# Minibinder design review: a DUF3846 domain-containing protein

The target was a DUF3846 domain-containing protein from Eubacteriales.

Target sequence: MKVLIVEPGYSPYEADIENTPTALTAILESEQYTAAFPFDNTVIAAVYGGDAEKPYNRTLGSIGLVQGRFIVCGSRRGRFVGLTREQAQRYSRRLHFPEKFEERDGRLYSLPCDPKIKPKDERLGDPGRFSFFER

Starting binder sequence: QAKVELTEKEAKKVVKVIKKKDPDFKGLGPIDPEKLGLTKKDIDSLPPEVKKLVKKALKAKQNLHMTMNKDGKLVLKPRPKPVDNQ

The two are predicted to dock like this:
């Protein structure tokens, strides 16, 4: 399925990934994942691990702070589905600017910052990358 | 340590009870049992270990999270309620 991969400090990138619990946990680098709908609709999901030890990533509506890599995908009838071309473009634009986080007086603040662009050879969804250099 | 791994039947039951109070719940994500307004009848209809977890979460004013592990099993966990961001 086509998704957006969103990493701390980076603009989102598109990837084609397997829609399985094993693949999703591996991508998220987490033993588990959950999902919510932070974009004021029930059509576009954010899928995330909820690991508190990872770098701050984005502030997303109903979720609040998301730490570490997360996935943006479609949702239909309780199942994750691939993004359409238009959805991938829309949410790439919405999430284009990462956030820089600062803690002041026990409160967490964030501002948009200039994005890094993930190099193509470092993007997830390249199935040969991990097995090619294994050994 | 009070997490509950759910069978498929248990997960369907829990999701059904939650959807009666929150139709937008999709089977994963945060559950605020205090805001749902679960009745005693609702809580008593839950699987025994889930019932215990819901009662503990209500007492501790915590959320529950429905998560998926790498083996494809649904796991219900207590979580603190979100802190306010600015």
């Amino acid at each position: 399925m086509k998704v957006l991969i969103v990493e701390p400090g980076y603009s989102p990138y598109e990837a084609d990934i397997e829609n399985t619990p094993t693949a999703l946990t591996a991508i998220l680098e987490s033993e588990q994942y959950t999902a919510a709908f932070p974009f004021d609709n029930t059509v576009i999901a954010a899928v995330y691990g909820g690991d508190a030890e990872k770098p701050y990533n984005r502030t997303l509506g109903s979720i609040g702070l998301v730490q570490g890599r997360f996935i943006v995908c479609g949702s239909r009838r309780g199942r994750f589905v691939g993004l359409t071309r238009e959805q991938a473009q829309r949410y790439s634009r919405r999430l284009h600017f990462p956030e820089k986080f600062e803690e002041r007086d026990g409160r967490l603040y964030s501002l948009p910052c200039d994005p890094k662009i993930k190099p193509k050879d470092e993007r997830l969804g390249d199935p040969g990358r991990f097995s090619f250099f294994e050994r | 340590q009070a997490k509950v791994e759910l069978t498929e039947k248990e997960a369907k039951k829990v999701v059904k009870v939650i959807k009666k109070k929150d139709p937008d719940f999709k089977g994963l994500g945060p559950i605020d049992p205090e805001k749902l307004g679960l009745t005693k009848k609702d809580i008593d209809s839950l699987p025994p270990e889930v019932k215990k977890l819901v009662k503990k979460a209500l007492k501790a004013k915590q959320n529950l999270h429905m998560t998926m592990n790498k083996d494809g099993k649904l796991v219900l966990k207590p979580r603190p309620k979100p802190v306010d961001n600015q």

All structures, and all verdicts on whether a mutation helped or hurt binding, were computed rather than measured.

## The binder's first strand and the loop around G29

The first mutant carried T67M, in the binder's first strand, where threonine had rested against target Q32 and T34. I read the prediction as a large gain for binding over the starting design, and this mutant became the current lead. Methionine kept both contacts and added target Y33, while binder L28 lost touch with target F80. A flexible, nonpolar side chain probably fitted this stretch better than the short, polar threonine.

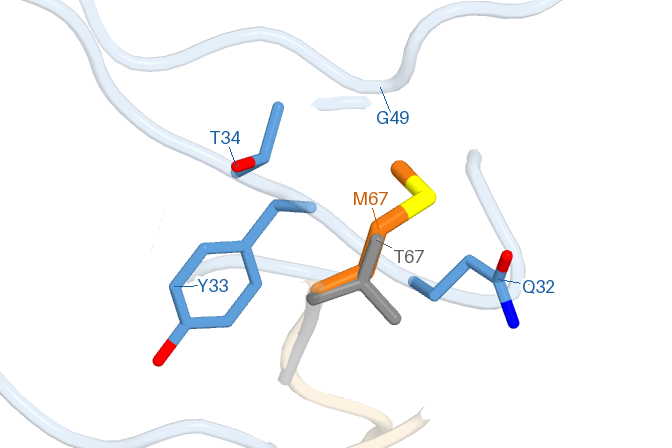
T67M beside target Q32, Y33, T34 and G49, with the old side chain in gray, the new one in orange and target residues in blue. Throughout, dashed lines are the polar contacts of just the one model drawn; a bond that most other predictions lack is treated as absent in the text.

Next door, M68Y replaced a methionine that lay against target P21 and Y33 and shared a backbone hydrogen bond with Y33. It was flagged as probably binding far more loosely than the current lead. Tyrosine preserved both interactions with Y33 but lost P21, and new backbone bonds from binder G29 to target A35 and binder K70 to target E31 did not compensate. The rigid ring may have been unable to follow methionine's path toward the proline.

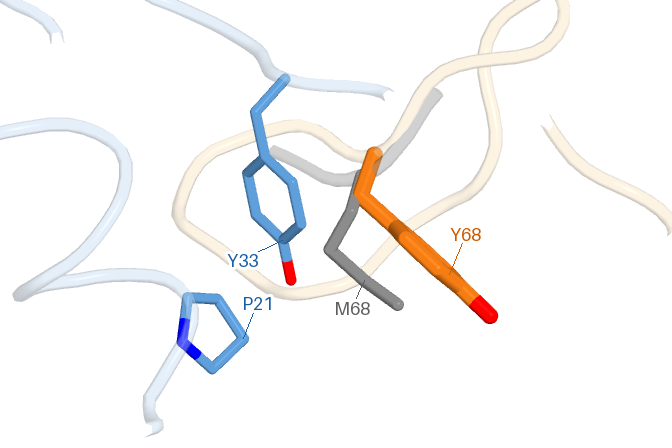
M68Y with target P21 and Y33.

M67K put a charge where methionine had spanned target Q32, Y33 and T34. Applied to the current lead, it was predicted to disfavor binding strongly. Lysine held only Q32, although binder L28 regained target F80. Since lysine is also long and flexible, reach alone seemed insufficient, and its charged tip was probably costly to draw out of water.

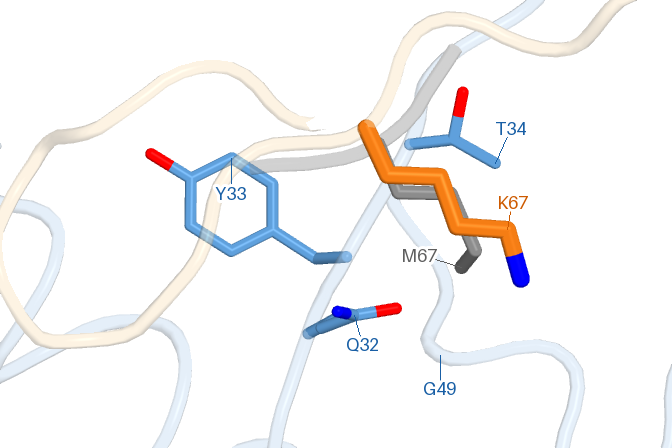
M67K with target Q32, Y33, T34 and G49.

G29T added a side chain to a loop glycine whose backbone hydrogen-bonded to target T34. This mutant was expected to show much weaker binding than the current lead. The hydrogen bond disappeared, and threonine only grazed target T34, A35 and A36. A branched side chain likely prevented the close approach or backbone shape that the bond required.

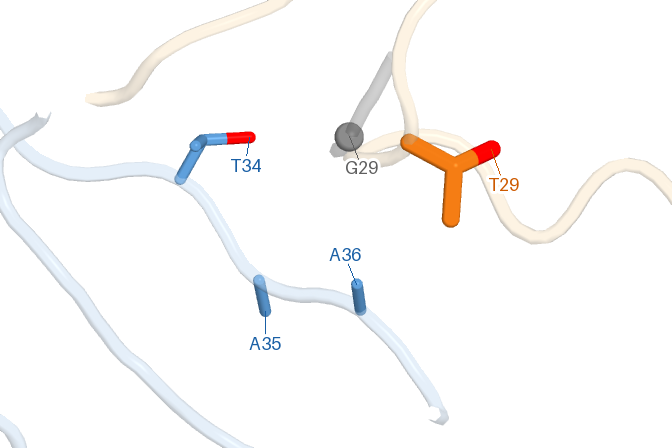
G29T with target T34, A35 and A36.

H65I+M67I changed two first-strand residues. Histidine had touched target T34 and hydrogen-bonded to target Y48, while methionine covered target Q32 through T34. As I saw the prediction, the pair made no real difference to binding, and it was not carried forward. Binder I65 kept T34 without the Y48 bond, and I67 kept Q32 and T34. Elsewhere, binder K70 gained a backbone bond and a salt bridge to target E31, and binder V83 met target L65. Gains may have offset losses, but neither mutation was tested alone.

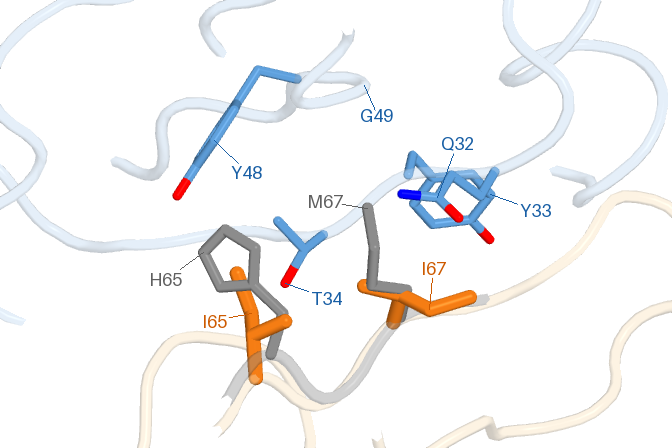
H65I+M67I with target Q32, Y33, T34, Y48 and G49.

G29E placed an acidic side chain on the loop glycine that bonded to target T34. The calculation marked it as a much looser binder than the current lead. Glutamate lost that bond and merely brushed target T34, A35 and F37. Binder L28 picked up backbone bonds to target T34 and A35 and contact with target F80, suggesting that the loop had shifted to accommodate a residue too large for the site.

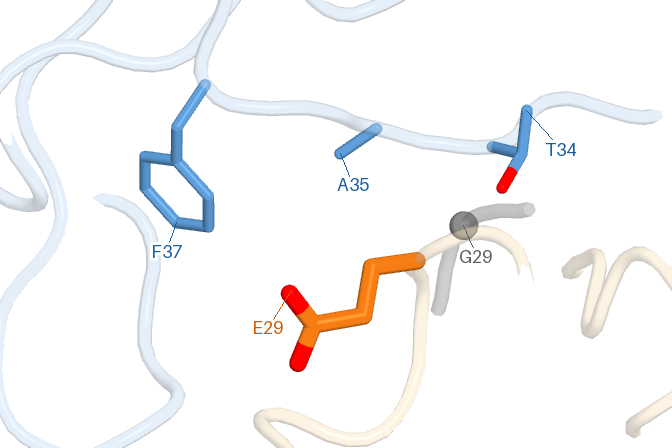
G29E with target T34, A35 and F37.

L28F+G29L enlarged both the loop leucine lying on target Y33 and the glycine bonded to target T34. Introduced into the current lead, the pair heavily disfavored binding in the model. No reliable placement of the binder emerged, so there were no new contacts to interpret. Crowding at position 29 would agree with the earlier mutants, though phenylalanine could also have contributed.

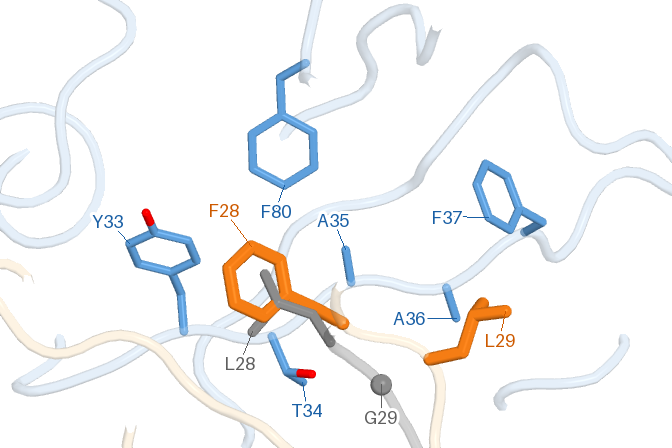
L28F+G29L with target Y33 through F37 and F80.

## Both strands and the flanking loops

K26Q+K77I removed two lysines, one in a loop against target F37 and one in the second strand, hydrogen-bonded to target Q32. The mutant was predicted to bind more strongly than the current lead and took its place. Binder Q26 stayed on F37, I77 packed against Q32, and binder K3 formed a salt bridge with target E31. Trading a polar contact for nonpolar packing may have helped, as may shedding positive charge, but the credit could not be divided.

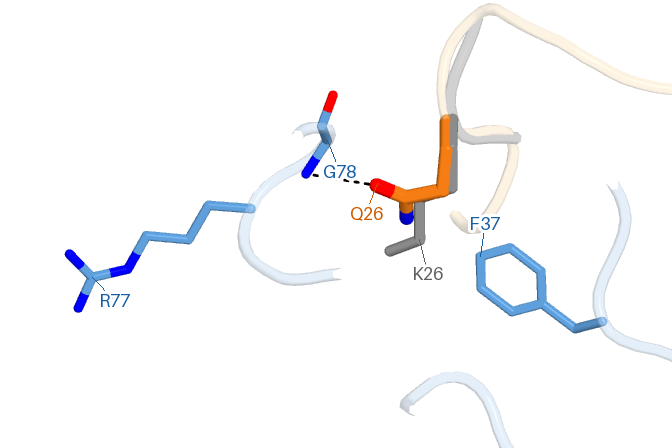
K26Q with target F37, R77 and G78.

L28Y+R79T altered the loop leucine, then touching target Y33 and A35, and a second-strand arginine that skimmed target G49 and G50. My reading was a large predicted loss for binding, so the current lead stood. Tyrosine kept A35 but exchanged Y33 for target F80, and threonine found no lasting partner. The larger ring may have fitted poorly beside Y33, although removing the arginine could also have mattered.

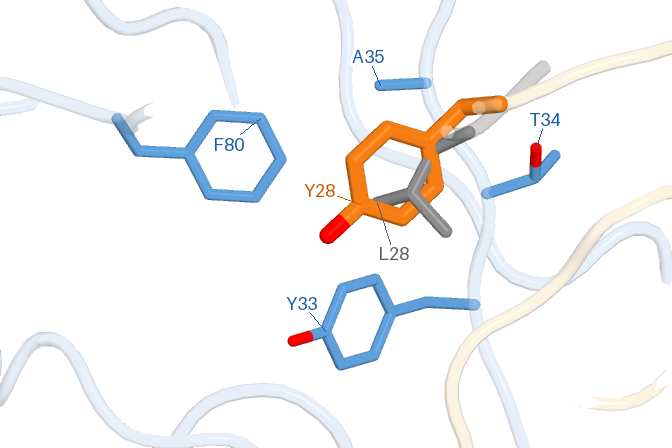
L28Y with target Y33, T34, A35 and F80.

A2E+M68Y combined a mutation near the binder's N terminus, where alanine had no stable target contact, with another replacement of the methionine on target P21 and Y33. The pair was flagged as likely to bind far less tightly than the current lead. Glutamate made no stable contact either, and tyrosine again lost P21, while binder M67 gained target G49. Given its earlier result alone, M68Y was the likelier cause.

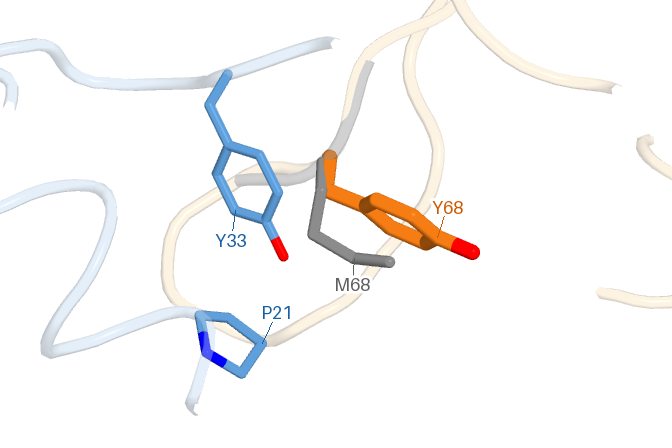
M68Y, from A2E+M68Y, with target P21 and Y33.

## The first strand facing target Q32 to T34

M67V shortened the side chain lying across target Q32, Y33 and T34. Applied to the current lead, it was computed to disfavor binding. Valine retained Q32 and T34 but not Y33. Binder K3 lost its salt bridge to target E31 and binder I77 left target Q32, while binder D24 reached target T42 and binder K70 made a backbone bond to E31. Valine is nonpolar and suits strands, but it probably filled too little of the space.

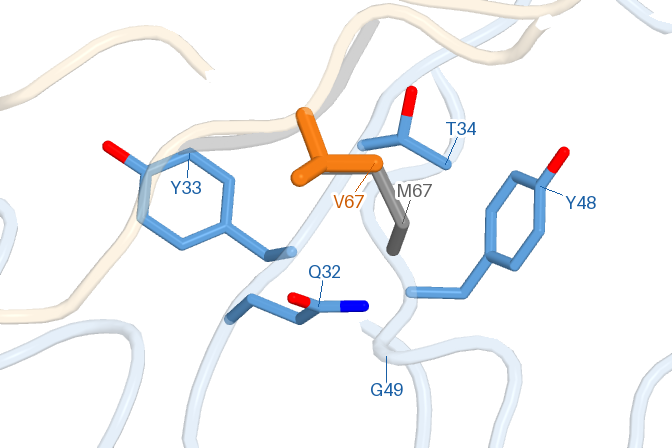
M67V with target Q32, Y33, T34, Y48 and G49.

M67L offered the same three target residues a branched side chain close to methionine in size. This mutant was expected to bind much more weakly than the current lead. Leucine still touched all three, so its own contacts did not explain the drop. As with valine, the binder's K3 salt bridge and I77 packing vanished and its K70 backbone bond to target E31 appeared. Exact shape may have mattered, with leucine's fork fitting less well than an unbranched chain.

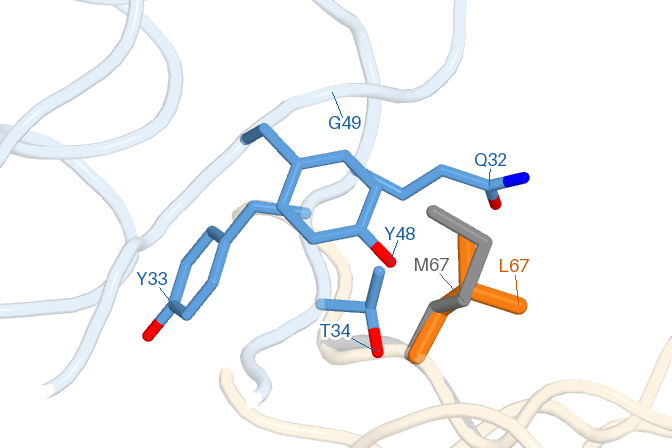
M67L with target Q32, Y33, T34, Y48 and G49.

M67Q swapped the methionine over target Q32 through T34 for a polar residue of similar length. I took the computed result as a large loss for binding relative to the current lead. Glutamine touched only Q32, and the same changes recurred at binder K3, I77 and K70. Its amide probably gave up water without finding a hydrogen-bond partner in return.

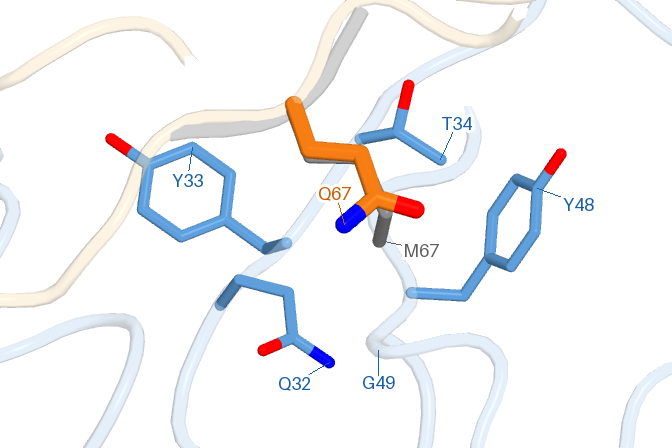
M67Q with target Q32, Y33, T34, Y48 and G49.

H65W enlarged a first-strand histidine that, in the current lead, made only glancing contact with target T34 and Y48. It was flagged as a probably tighter binder in the prediction and became the current lead. Tryptophan settled against target T34, Y48 and G50, and binder R79 hydrogen-bonded to the G50 backbone, although binder K3 lost its salt bridge. The broad indole ring apparently covered surface that histidine had hardly reached.

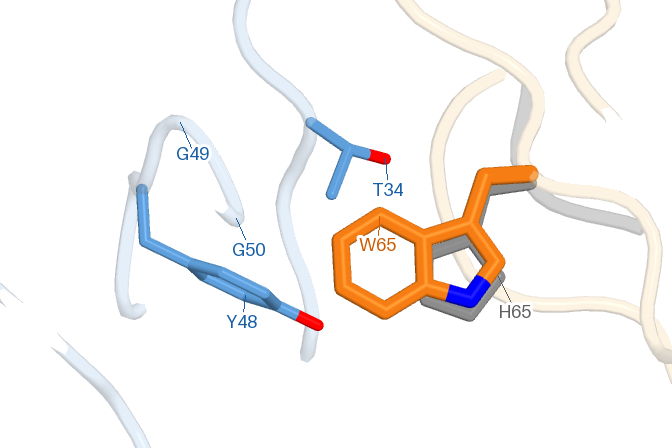
H65W with target T34, Y48, G49 and G50.

## Around the rim of the interface

Q26N trimmed one methylene from the loop residue resting on target F37. Made in the current lead, it was modelled as neutral for binding and was not kept. Asparagine still met F37, and binder M67 added target G49. The F37 contact seemed to tolerate either length of amide side chain.

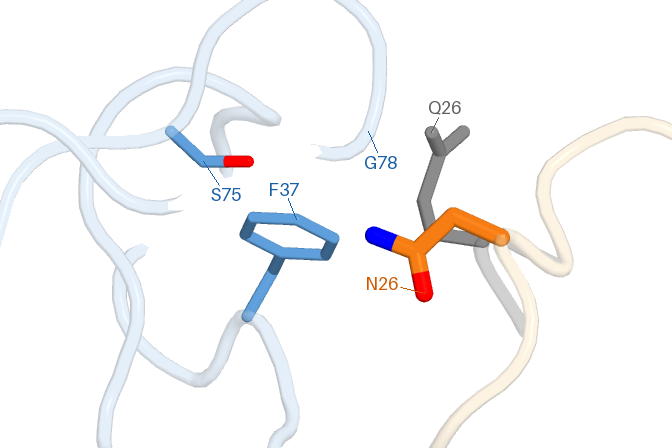
Q26N with target F37, S75 and G78.

G72Y placed a ring on a second-strand glycine that had scarcely reached target P21. Its predicted binding was on par with the current lead, which stayed in place. Tyrosine packed against P21 and binder Q26 gained target G78, but binder K70 lost its backbone-to-backbone bond with target T22. The added packing and the lost bond may have cancelled out.

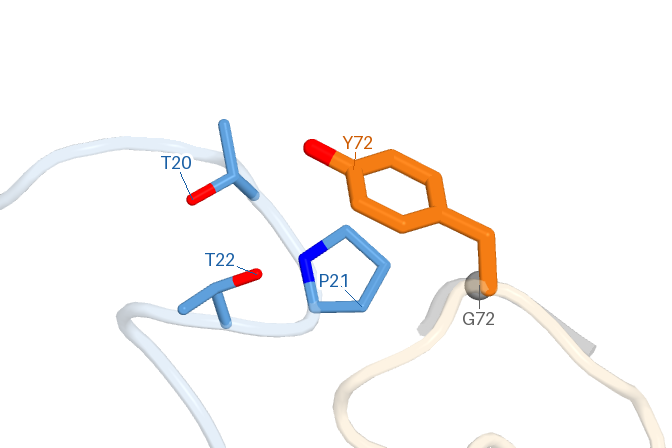
G72Y with target T20, P21 and T22.

M67N+K70L changed the methionine on target Q32 through T34 along with a loop lysine that touched target T25 and bonded through its backbone to target T22. To my eye, the prediction showed a large loss for binding against the current lead. Asparagine hydrogen-bonded to Q32 and touched Q32 and Y33, but lost T34. Leucine kept T25 and traded the T22 bonds for packing and a backbone bond with target E31. Binder W65 and R79 both lost target G50, and binder I77 lost Q32. A polar residue at 67 was a plausible cause, but K70L was never tested separately.

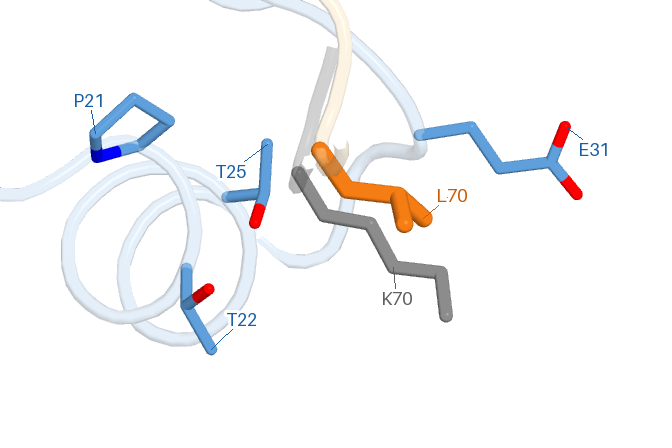
K70L with target P21, T22, T25 and E31.

G29S+Q86I altered the glycine bonded to target T34 and the C-terminal glutamine, which shared a backbone bond with target L108 and leaned on target Y109. The pair was flagged as probably indistinguishable from the current lead in computed binding and was not adopted. Serine preserved the T34 bond, while isoleucine instead lay against target T59, L65 and L108. Binder L28 and P30 gained T34, and L28 lost target A35. Serine may have been small enough for the loop, though the new terminal packing could have masked a cost.

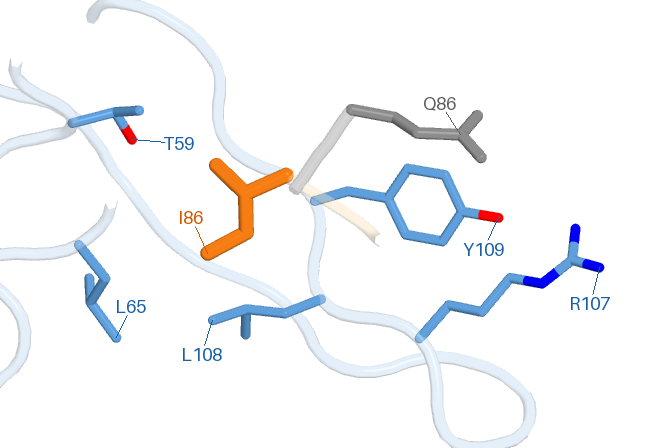
Q86I with target T59, L65, R107, L108 and Y109.

## The whole interface

The best design overall carried K26Q+H65W+T67M+K77I. It was predicted to bind far better than the starting design, and its interface was modelled with confidence.

Final binder sequence: QAKVELTEKEAKKVVKVIKKKDPDFQGLGPIDPEKLGLTKKDIDSLPPEVKKLVKKALKAKQNLWMMMNKDGKLVLIPRPKPVDNQ

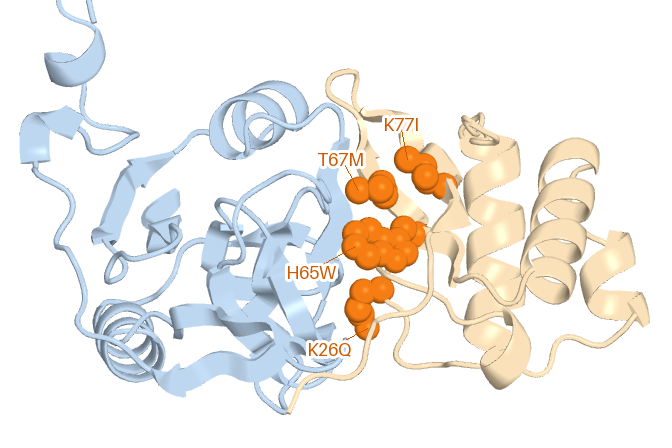
The final complex, with the target in pale blue, the binder in pale orange and the side chains that differ from the start as orange spheres.

The predictions favored an interface built on the binder's first strand against target Q32 through T34, secured by backbone hydrogen bonds from binder M68 to target Y33 and from binder M66 and G29 to target T34. Methionine was preferred at binder position 67. Valine cost predicted binding, and leucine, lysine and glutamine cost much more, while isoleucine broke even in its one test, alongside H65I. Position 68 favored methionine, which reached target P21, over tyrosine. Position 65 rewarded a large aromatic side chain against target T34, Y48 and G50.

Around that core, the predictions favored glutamine at binder position 26 together with isoleucine at 77, facing target F37 and Q32 respectively, and accepted asparagine at 26 or tyrosine at 72 without benefit. Leucine at 28, lysine at 70 and arginine at 79 remained the safer choices, though their replacements were only tested in pairs. Position 29 called for glycine, or possibly serine, to preserve its backbone bond. The clearest things to avoid, as modelled, were anything larger than serine at 29, tyrosine at 68, and leucine or a polar or charged side chain at 67.